# A helical minibinder on a thioredoxin family protein

The surface covered in this study belongs to a thioredoxin family protein from Betaproteobacteria. It is made mostly of loops, with a tryptophan and a phenylalanine lying among glutamates and arginines. The binder, 72 residues long, meets it mainly through two helices. Every structure and outcome here is computed, and none is measured.

Target: MNHAPQGDLAPVTVVCLCAEWCGVCRDYVQAFRQVQERIPHARMIWIDVEDEADLLHPLEVENFPTVLIAVDGRPRFFGPLRPQLETLERLIRAQMTAADPSPLSDRSVSELADRILAAKART

Starting binder: NNEDLDPWEWEQIIFAHLGLVKEKYLREARENPGLTEEEALREFRAKRRELVEVAEKMGDLDAALAHVRAAL

Structure prediction before any mutation:
């Protein structure tokens, strides 16, 4: 019976918040999907802020793309990000390897992460 | 003109101006007892979509900014 090496890796969730009416978002979708192939351990979730406005309320996303990264259910990054494949990949890997990360202290971001993780657990 | 900006930099400038439009909508809701802030944000989101769609079709930053600023 084989156990995978590194079976102790914490779950990593990466959420991109974007809008279809935004040209940068339309151009970024492919890069976001390619990062999933490069980091199979990460769960990559794309959220359209118009389609999921109730889920995101009361947090208003003002810049696109905006990325949320949670490790072991705790948010470690929330903010706008230049829409480049290598930028996202490096950011995710930094969160996965941080020896002593400080979780974000913003309660609204933690509550958003909780709502997204609960809502997207079945998808 | 301003054709040296990449598409993301272009949109960040537009989004900064949209922040001013958002504040206008919220201020008007605070001054109008018949309008909640949630209703104002819903109206702002619809306006934001319209402004960005038009701005992207213009393709010129100065024209796009003038269009967005007209909503202020």
């Amino acid at each position: 019976m084989n156990h995978a090496p590194q079976g102790d890796l914490a779950p990593v969730t990466v959420v991109c918040l974007c809008a279809e009416w935004c040209g940068v978002c339309r151009d970024y979708v492919q890069a976001f999907r390619q990062v999933q192939e490069r980091i199979p351990h990460a769960r990559m979730i794309w959220i359209d802020v118009e389609d999921e406005a109730d889920l995101l309320h009361p947090l208003e996303v003002e810049n696109f793309p905006t990325v949320l990264i949670a490790v072991d259910g705790r948010p470690r990054f929330f903010g706008p990000l230049r829409p480049q494949l290598e930028t996202l990949e490096r950011l995710i890997r930094a969160q996965m390897t941080a020896a002593d990360p400080s979780p974000l202290s913003d309660r609204s971001v933690s509550e958003l992460a909780d709502r997204i993780l609960a809502a997207k657990a079945r998808t | 003109n301003n054709e040296d900006l990449d598409p993301w930099e272009w949109e960040q400038i537009i989004f900064a101006h949209l922040g001013l439009v958002k504040e206008k909508y919220l201020r008007e809701a605070r001054e109008n007892p018949g309008l909640t802030e949630e209703e104002a944000l819903r109206e702002f989101r619809a306006k934001r979509r319209e402004l960005v769609e038009v701005a992207e079709k213009m393709g010129d930053l100065d024209a796009a900014l003038a269009h967005v600023r007209a909503a202020l």

All substitutions are in the binder, and the residues they contact are the target's.

## Trial 1: E11K, E38K, R48E

E11 lies against V24, and E38 has no lasting contact. R48 rests on W21, forms salt bridges with E50 and E60, and hydrogen-bonds to the V61 backbone. Against the starting design, this set of charge reversals is predicted to be far weaker. No reliable pose emerges. Glutamate at 48 would face like charges, a plausible cause.

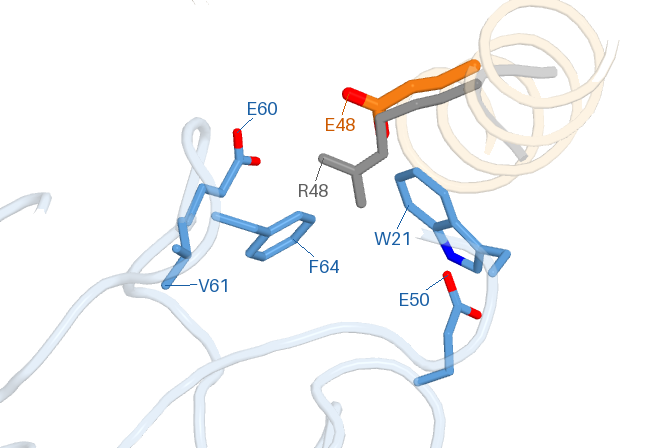
R48E near target W21, E50, E60 and V61, with the old side chain gray, the new one orange and target residues blue. Throughout, dashed lines are the polar contacts of just the one model drawn; only those that persist from model to model count as bonds in the text.

## Trial 2: E11Q, E38D

E11, against V24, loses its charge, and the idle E38 is shortened. With these substitutions, predicted binding appears greatly enhanced, and both are kept. Q11 stays on V24 and adds hydrogen bonds to N63 and the F64 backbone, while D38 hydrogen-bonds to H57. R48 loses its bridge to E50. An amide can donate hydrogen bonds where a carboxylate cannot, which may explain part of the gain.

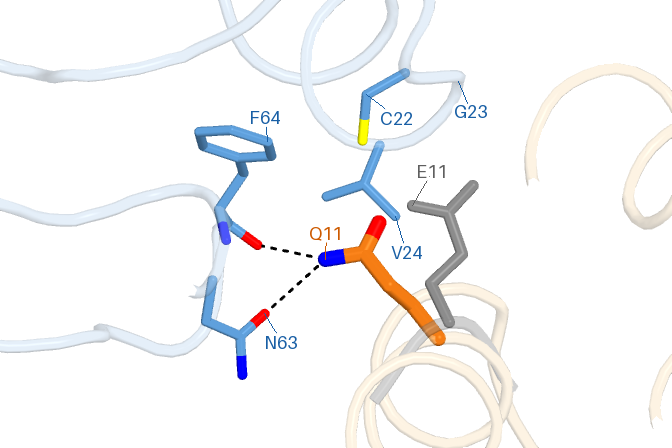
E11Q near target V24, N63 and F64.

## Trial 3: E3S, W8Y, I14V

W8 lies on R82 and P83, while E3 and I14 have no steady partners. Versus the best design so far, the variant is predicted to bind better, and all three substitutions carry forward. Y8 keeps the same partners, and S3 and V14 have none. L41 settles against E60, while Q11, Q12 and F15 lose contact with N63. These shifts do not clearly explain the gain.

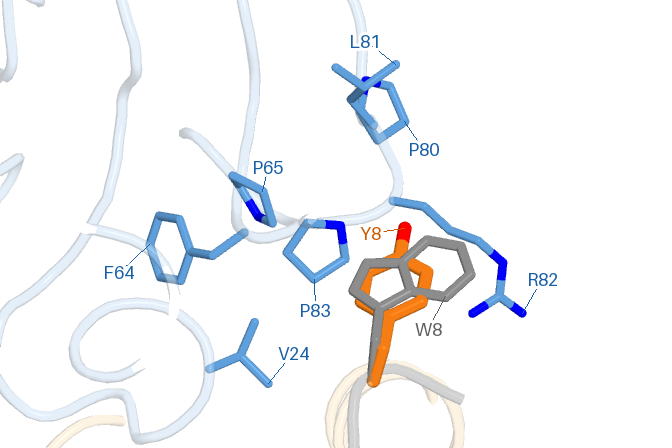
W8Y near target F64, R82 and P83.

## Trial 4: Y8W, E56Y

Y8 rests on R82 and P83. E56, in the second helix, pairs with R26 and hydrogen-bonds to the G23 backbone. Against the best design so far, the variant is computed to be much weaker. W8 keeps the tyrosine's partners, but Y56 merely leans on C22 and G23. Losing the acid's polar bonds probably contributes, alongside the reversal of W8Y.

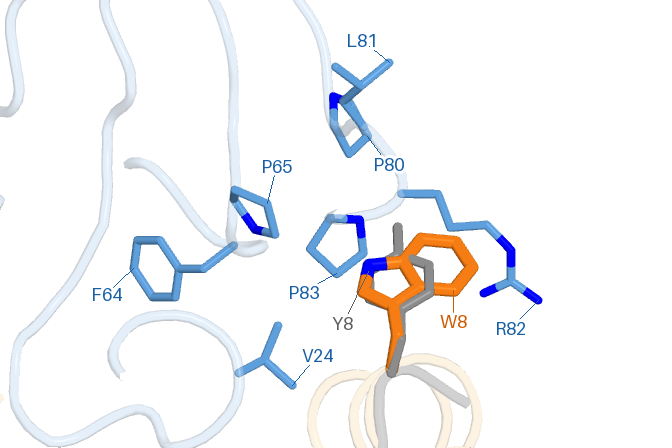
Y8W near target F64, R82 and P83.

## Trial 5: R45A, R49N, E53K

R45 forms a salt bridge with E60, while R49 and E53 lie against W21. In the presence of these substitutions, modelled binding appears greatly diminished. A45 and K53 have no steady partners, and N49 only grazes W21. The K22 bridge to E62 and the R48 bond to V61 also disappear. Removing two arginines likely costs both charge pairing and cover for the tryptophan.

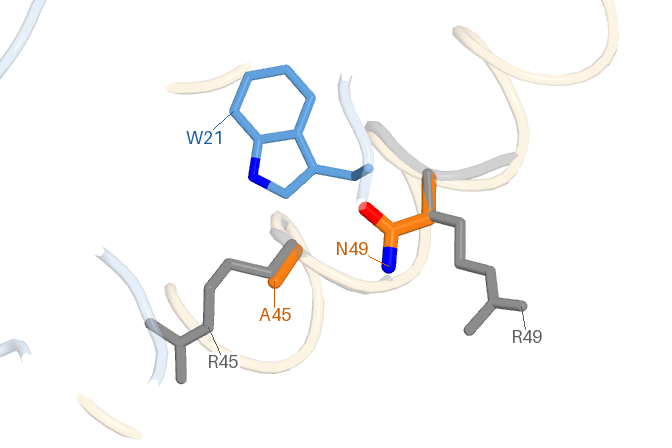
R49N and R45A near target W21, with the old binder laid onto the new pose.

## Trial 6: Y8F, D38E, L41Q

Y8 sits on R82 and P83, D38 now just brushes H57, and L41 touches E60. Versus the best design so far, this variant is expected to bind worse. Each new residue keeps its predecessor's partners, and R48 adds contact with F64, so the contacts leave the decline unexplained.

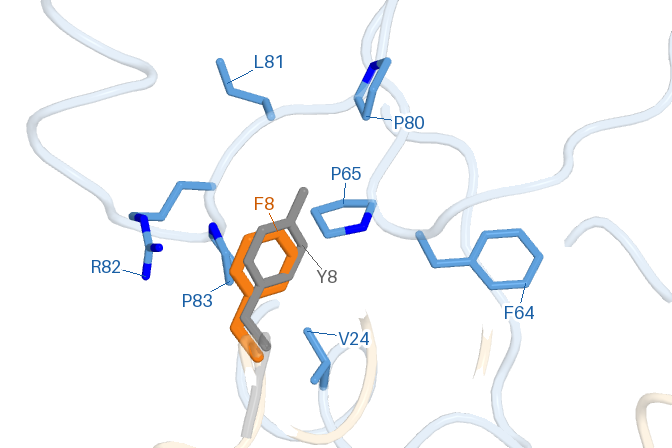
Y8F near target F64, R82 and P83.

## Trial 7: P7L, E9I

At the start of the first helix, P7 grazes V24 and E9 pairs with R82. Compared with the best design so far, the predicted interaction is far weaker. L7 fits against G23 and V24, but I9 finds no partner. The added packing may not repay the lost salt bridge, and removing proline could also alter how the helix begins.

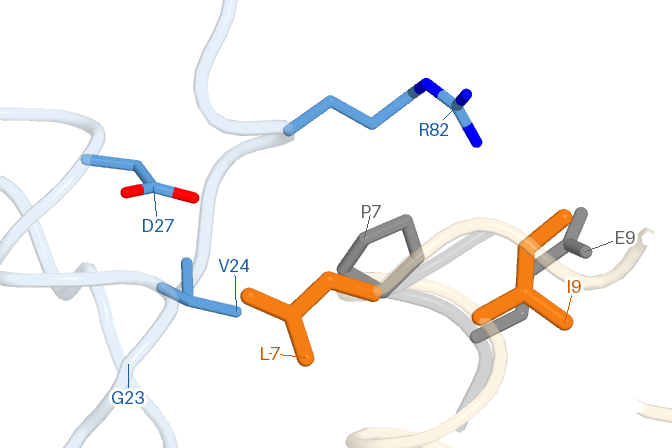
P7L and E9I near target G23, V24 and R82.

## Trial 8: D6N, L41A, R49E

D6, in the loop before the first helix, pairs with R82. L41 touches E60, and R49 lies on W21. With these substitutions, computed binding appears sharply diminished. The binder cannot be placed with confidence. Asparagine lacks the charge to pair with R82, and glutamate at 49 may be repelled by the target's nearby E50.

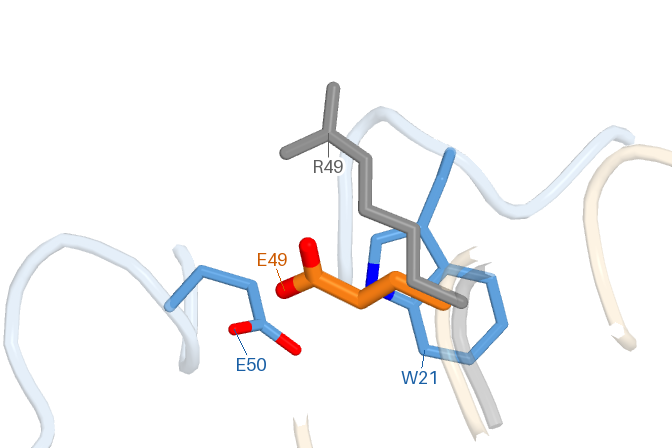
R49E near target W21 and E50, with the variant laid onto the earlier pose.

## Trial 9: Y8G, L41Y, R49M

Y8 covers R82 and P83, L41 meets E60, and R49 meets W21. Versus the best design so far, the variant is predicted to bind far worse. Its position is uncertain. Glycine removes the ring's packing and tends to loosen helices, though the other substitutions may also contribute.

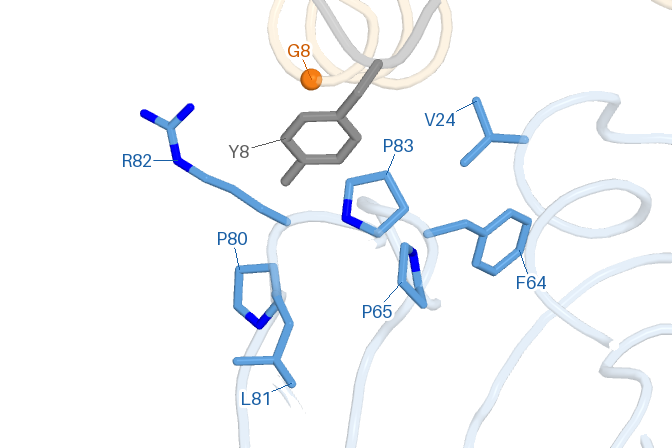
Y8G near target F64, R82 and P83.

## Trial 10: K22R, R45N, R48Y

K22 pairs with E62 and R45 with E60. R48 contacts W21 and the V61 backbone, and in this model again pairs with E50. Set against the best design so far, the variant is modelled as much weaker. No dependable arrangement is found. Position 22 stays positive, so the charges lost at 45 and 48 are the likelier causes.

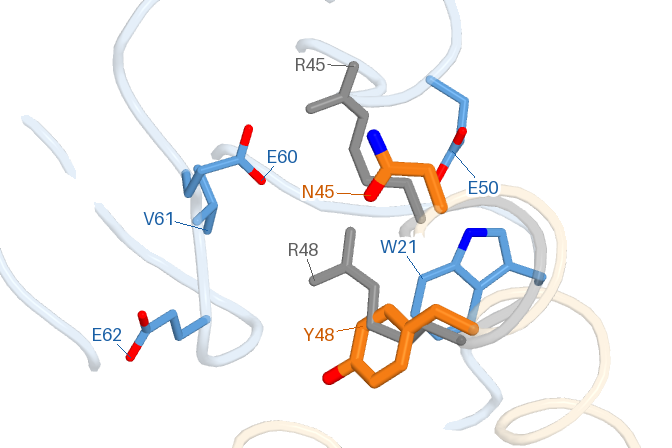
R48Y and R45N near target W21, E50 and E60, with the variant laid onto the earlier pose.

## Trial 11: F15L, K22N, R48Y

F15 lies against W21 and F64, K22 pairs with E62, and R48 contacts W21, E50 and V61. With these substitutions, predicted binding appears greatly diminished. The pose is unresolved. Neither asparagine nor tyrosine can replace a salt bridge to the acidic loops, which may account for the loss.

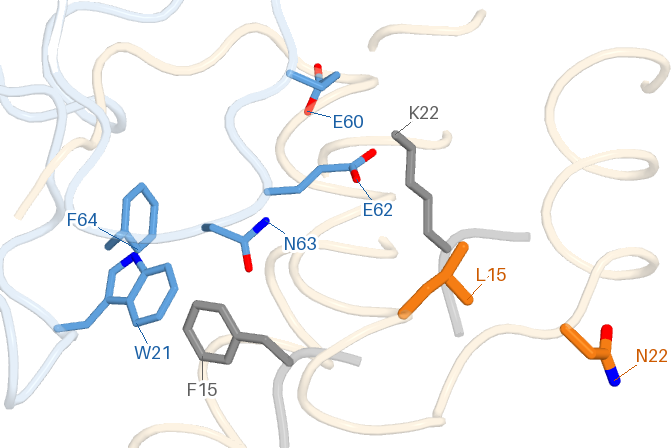
F15L and K22N near target W21, E62 and F64, with the variant laid onto the earlier pose.

## Trial 12: Y8F, R48V, R49F

Y8 rests on R82 and P83, and both arginines flank W21, with R48 also bonding to E50 and V61. Versus the best design so far, the variant is computed to bind much worse. It has no trustworthy pose. Hydrophobic side chains might suit the tryptophan, but they cannot satisfy the polar groups beside it.

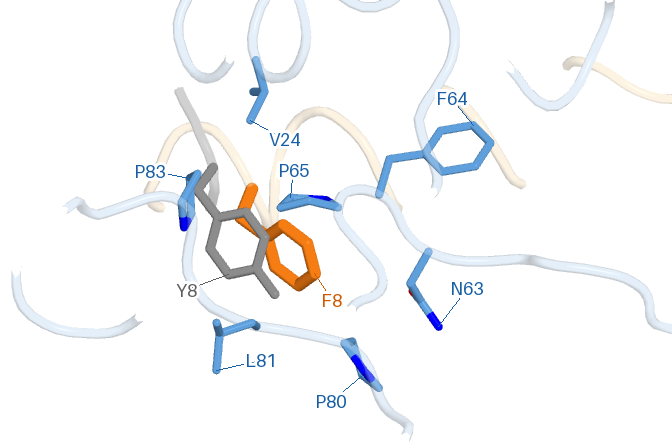
Y8F near target F64, P65 and P83.

## Trial 13: Y8E, R49L, E53M

Y8 contacts R82 and P83, while R49 and E53 border W21. Relative to the best design so far, expected binding is far weaker. The model leaves the binder's placement in doubt. Glutamate could in principle pair with R82, but it offers no flat face for the proline, and the loss of R49 may compound this.

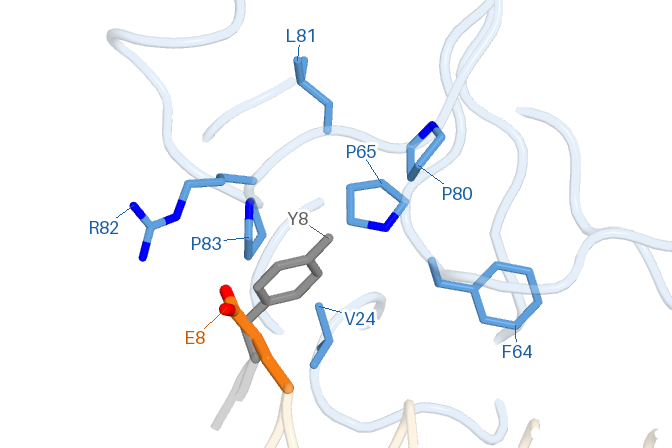
Y8E near target F64, R82 and P83.

## Trial 14: E9F, E56M

E9 pairs with R82, and E56 bonds to R26 and the G23 backbone. In the presence of these substitutions, modelled binding appears strongly diminished. Neither new side chain holds a contact, and R48 loses its bond to V61. The target's arginines seem better served by acids than by nonpolar groups here.

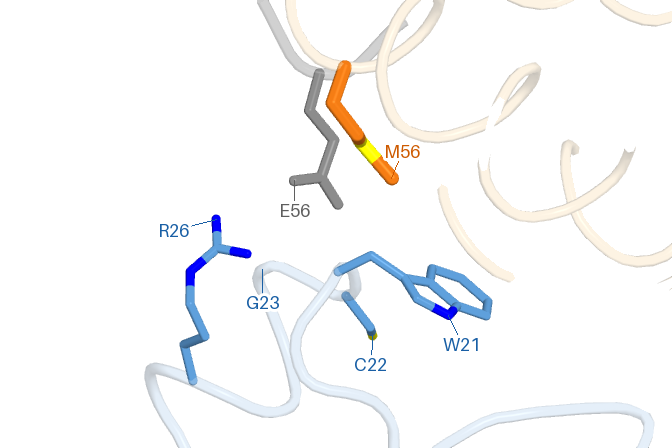
E56M near target C22, G23 and R26.

## Trial 15: D6E, R48E, E53D

D6 pairs with R82, R48 contacts W21, E50 and V61, and E53 touches W21. Versus the best design so far, the variant is predicted to bind far worse. No convincing complex forms in the model. The substitutions at 6 and 53 conserve charge, so the reversal beside E50 is the chief suspect.

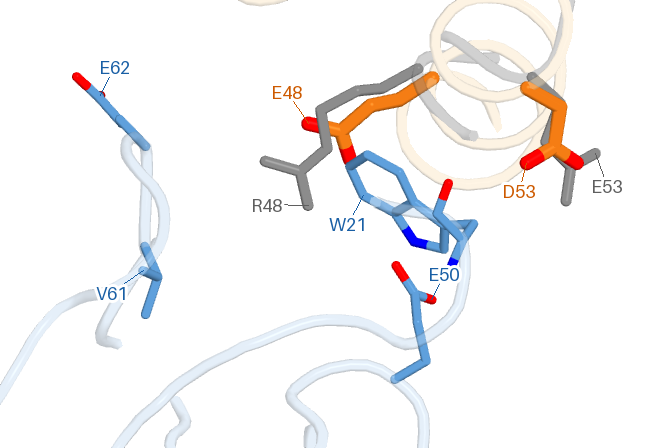
R48E and E53D near target W21, E50 and V61, with the variant laid onto the earlier pose.

## Trial 16: D6E, R48I

D6, the partner of R82, is lengthened, and R48 is replaced at its site among W21, E50 and V61. Against the best design so far, the pair is computed to be much weaker. The pose is again unreliable. Isoleucine lacks arginine's reach, charge and side-chain hydrogen bonds, although D6E cannot be cleared.

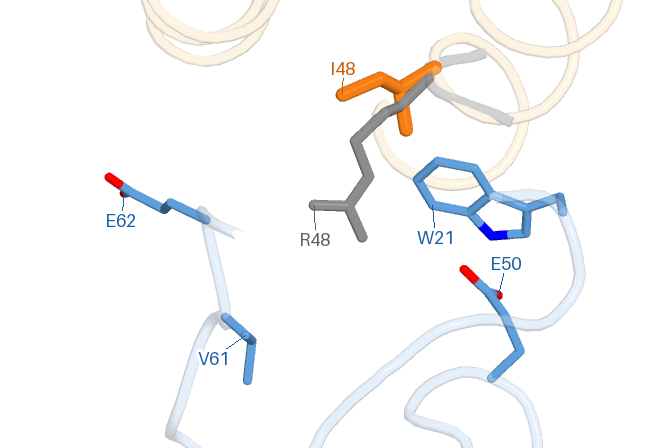
R48I near target W21, E50 and V61, with the variant laid onto the earlier pose.

## Trial 17: F15L, V52Y, E53R

F15 lies against W21 and F64, while V52 and E53 touch W21. With these substitutions, predicted binding appears enhanced, and all three are kept. L15 retains both partners, Y52 spans W21 and C22, and R53 has no steady contact. Q11 also reaches C22. Broader cover around the tryptophan may explain the gain, though no substitution is tested alone. The tolerance of L15 suggests that K22N or R48Y drove the loss in trial 11.

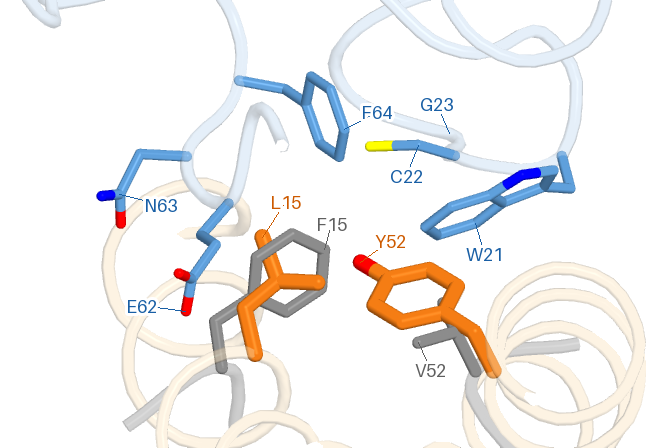
F15L and V52Y near target W21, C22 and F64.

## The resulting design

The best design overall comes from trial 17 and carries E3S, W8Y, E11Q, I14V, F15L, E38D, V52Y and E53R. It is predicted to bind far better than the start, with a confidently modelled interface.

Final binder: NNSDLDPYEWQQIVLAHLGLVKEKYLREARENPGLTEDEALREFRAKRRELYRVAEKMGDLDAALAHVRAAL

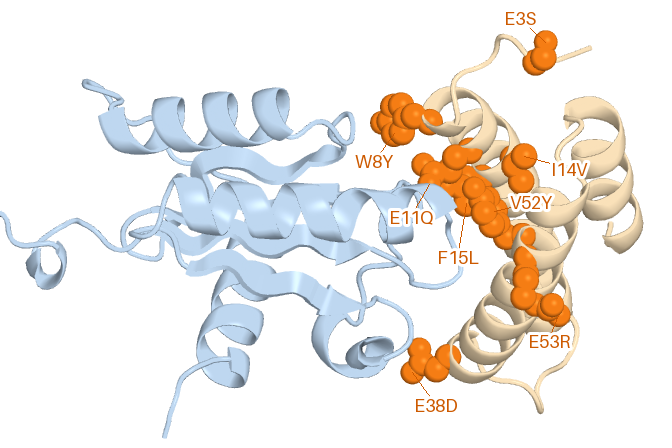
The final complex, with the target pale blue, the binder pale orange and side chains that differ from the start as orange spheres.

## What this target wants

The predictions favor a packed center bordered by matched charges. Binder L15 and Y52 cover the target's W21 and reach F64 and C22, respectively. An aromatic ring at 8, tyrosine in the best design, lies on R82 and P83. Glutamine at 11 hydrogen-bonds to the F64 backbone.

Facing the target's acids, the models favor positive side chains: K22 for E62, R45 for E60, and R48 and R49 for E50. Those last two arginines also rest on W21, and every variant that replaces either is predicted to bind far worse. Facing the target's arginines, acids are favored: D6 for R82 and E56 for R26. E9 also seems worth keeping, although its bridge to R82 is not among the final model's contacts.

The predictions disfavor acids at 48 or 49, nonpolar replacements for the salt-bridging residues, and loss of the ring at 8. Because substitutions always come in groups, each preference for a single position remains an inference.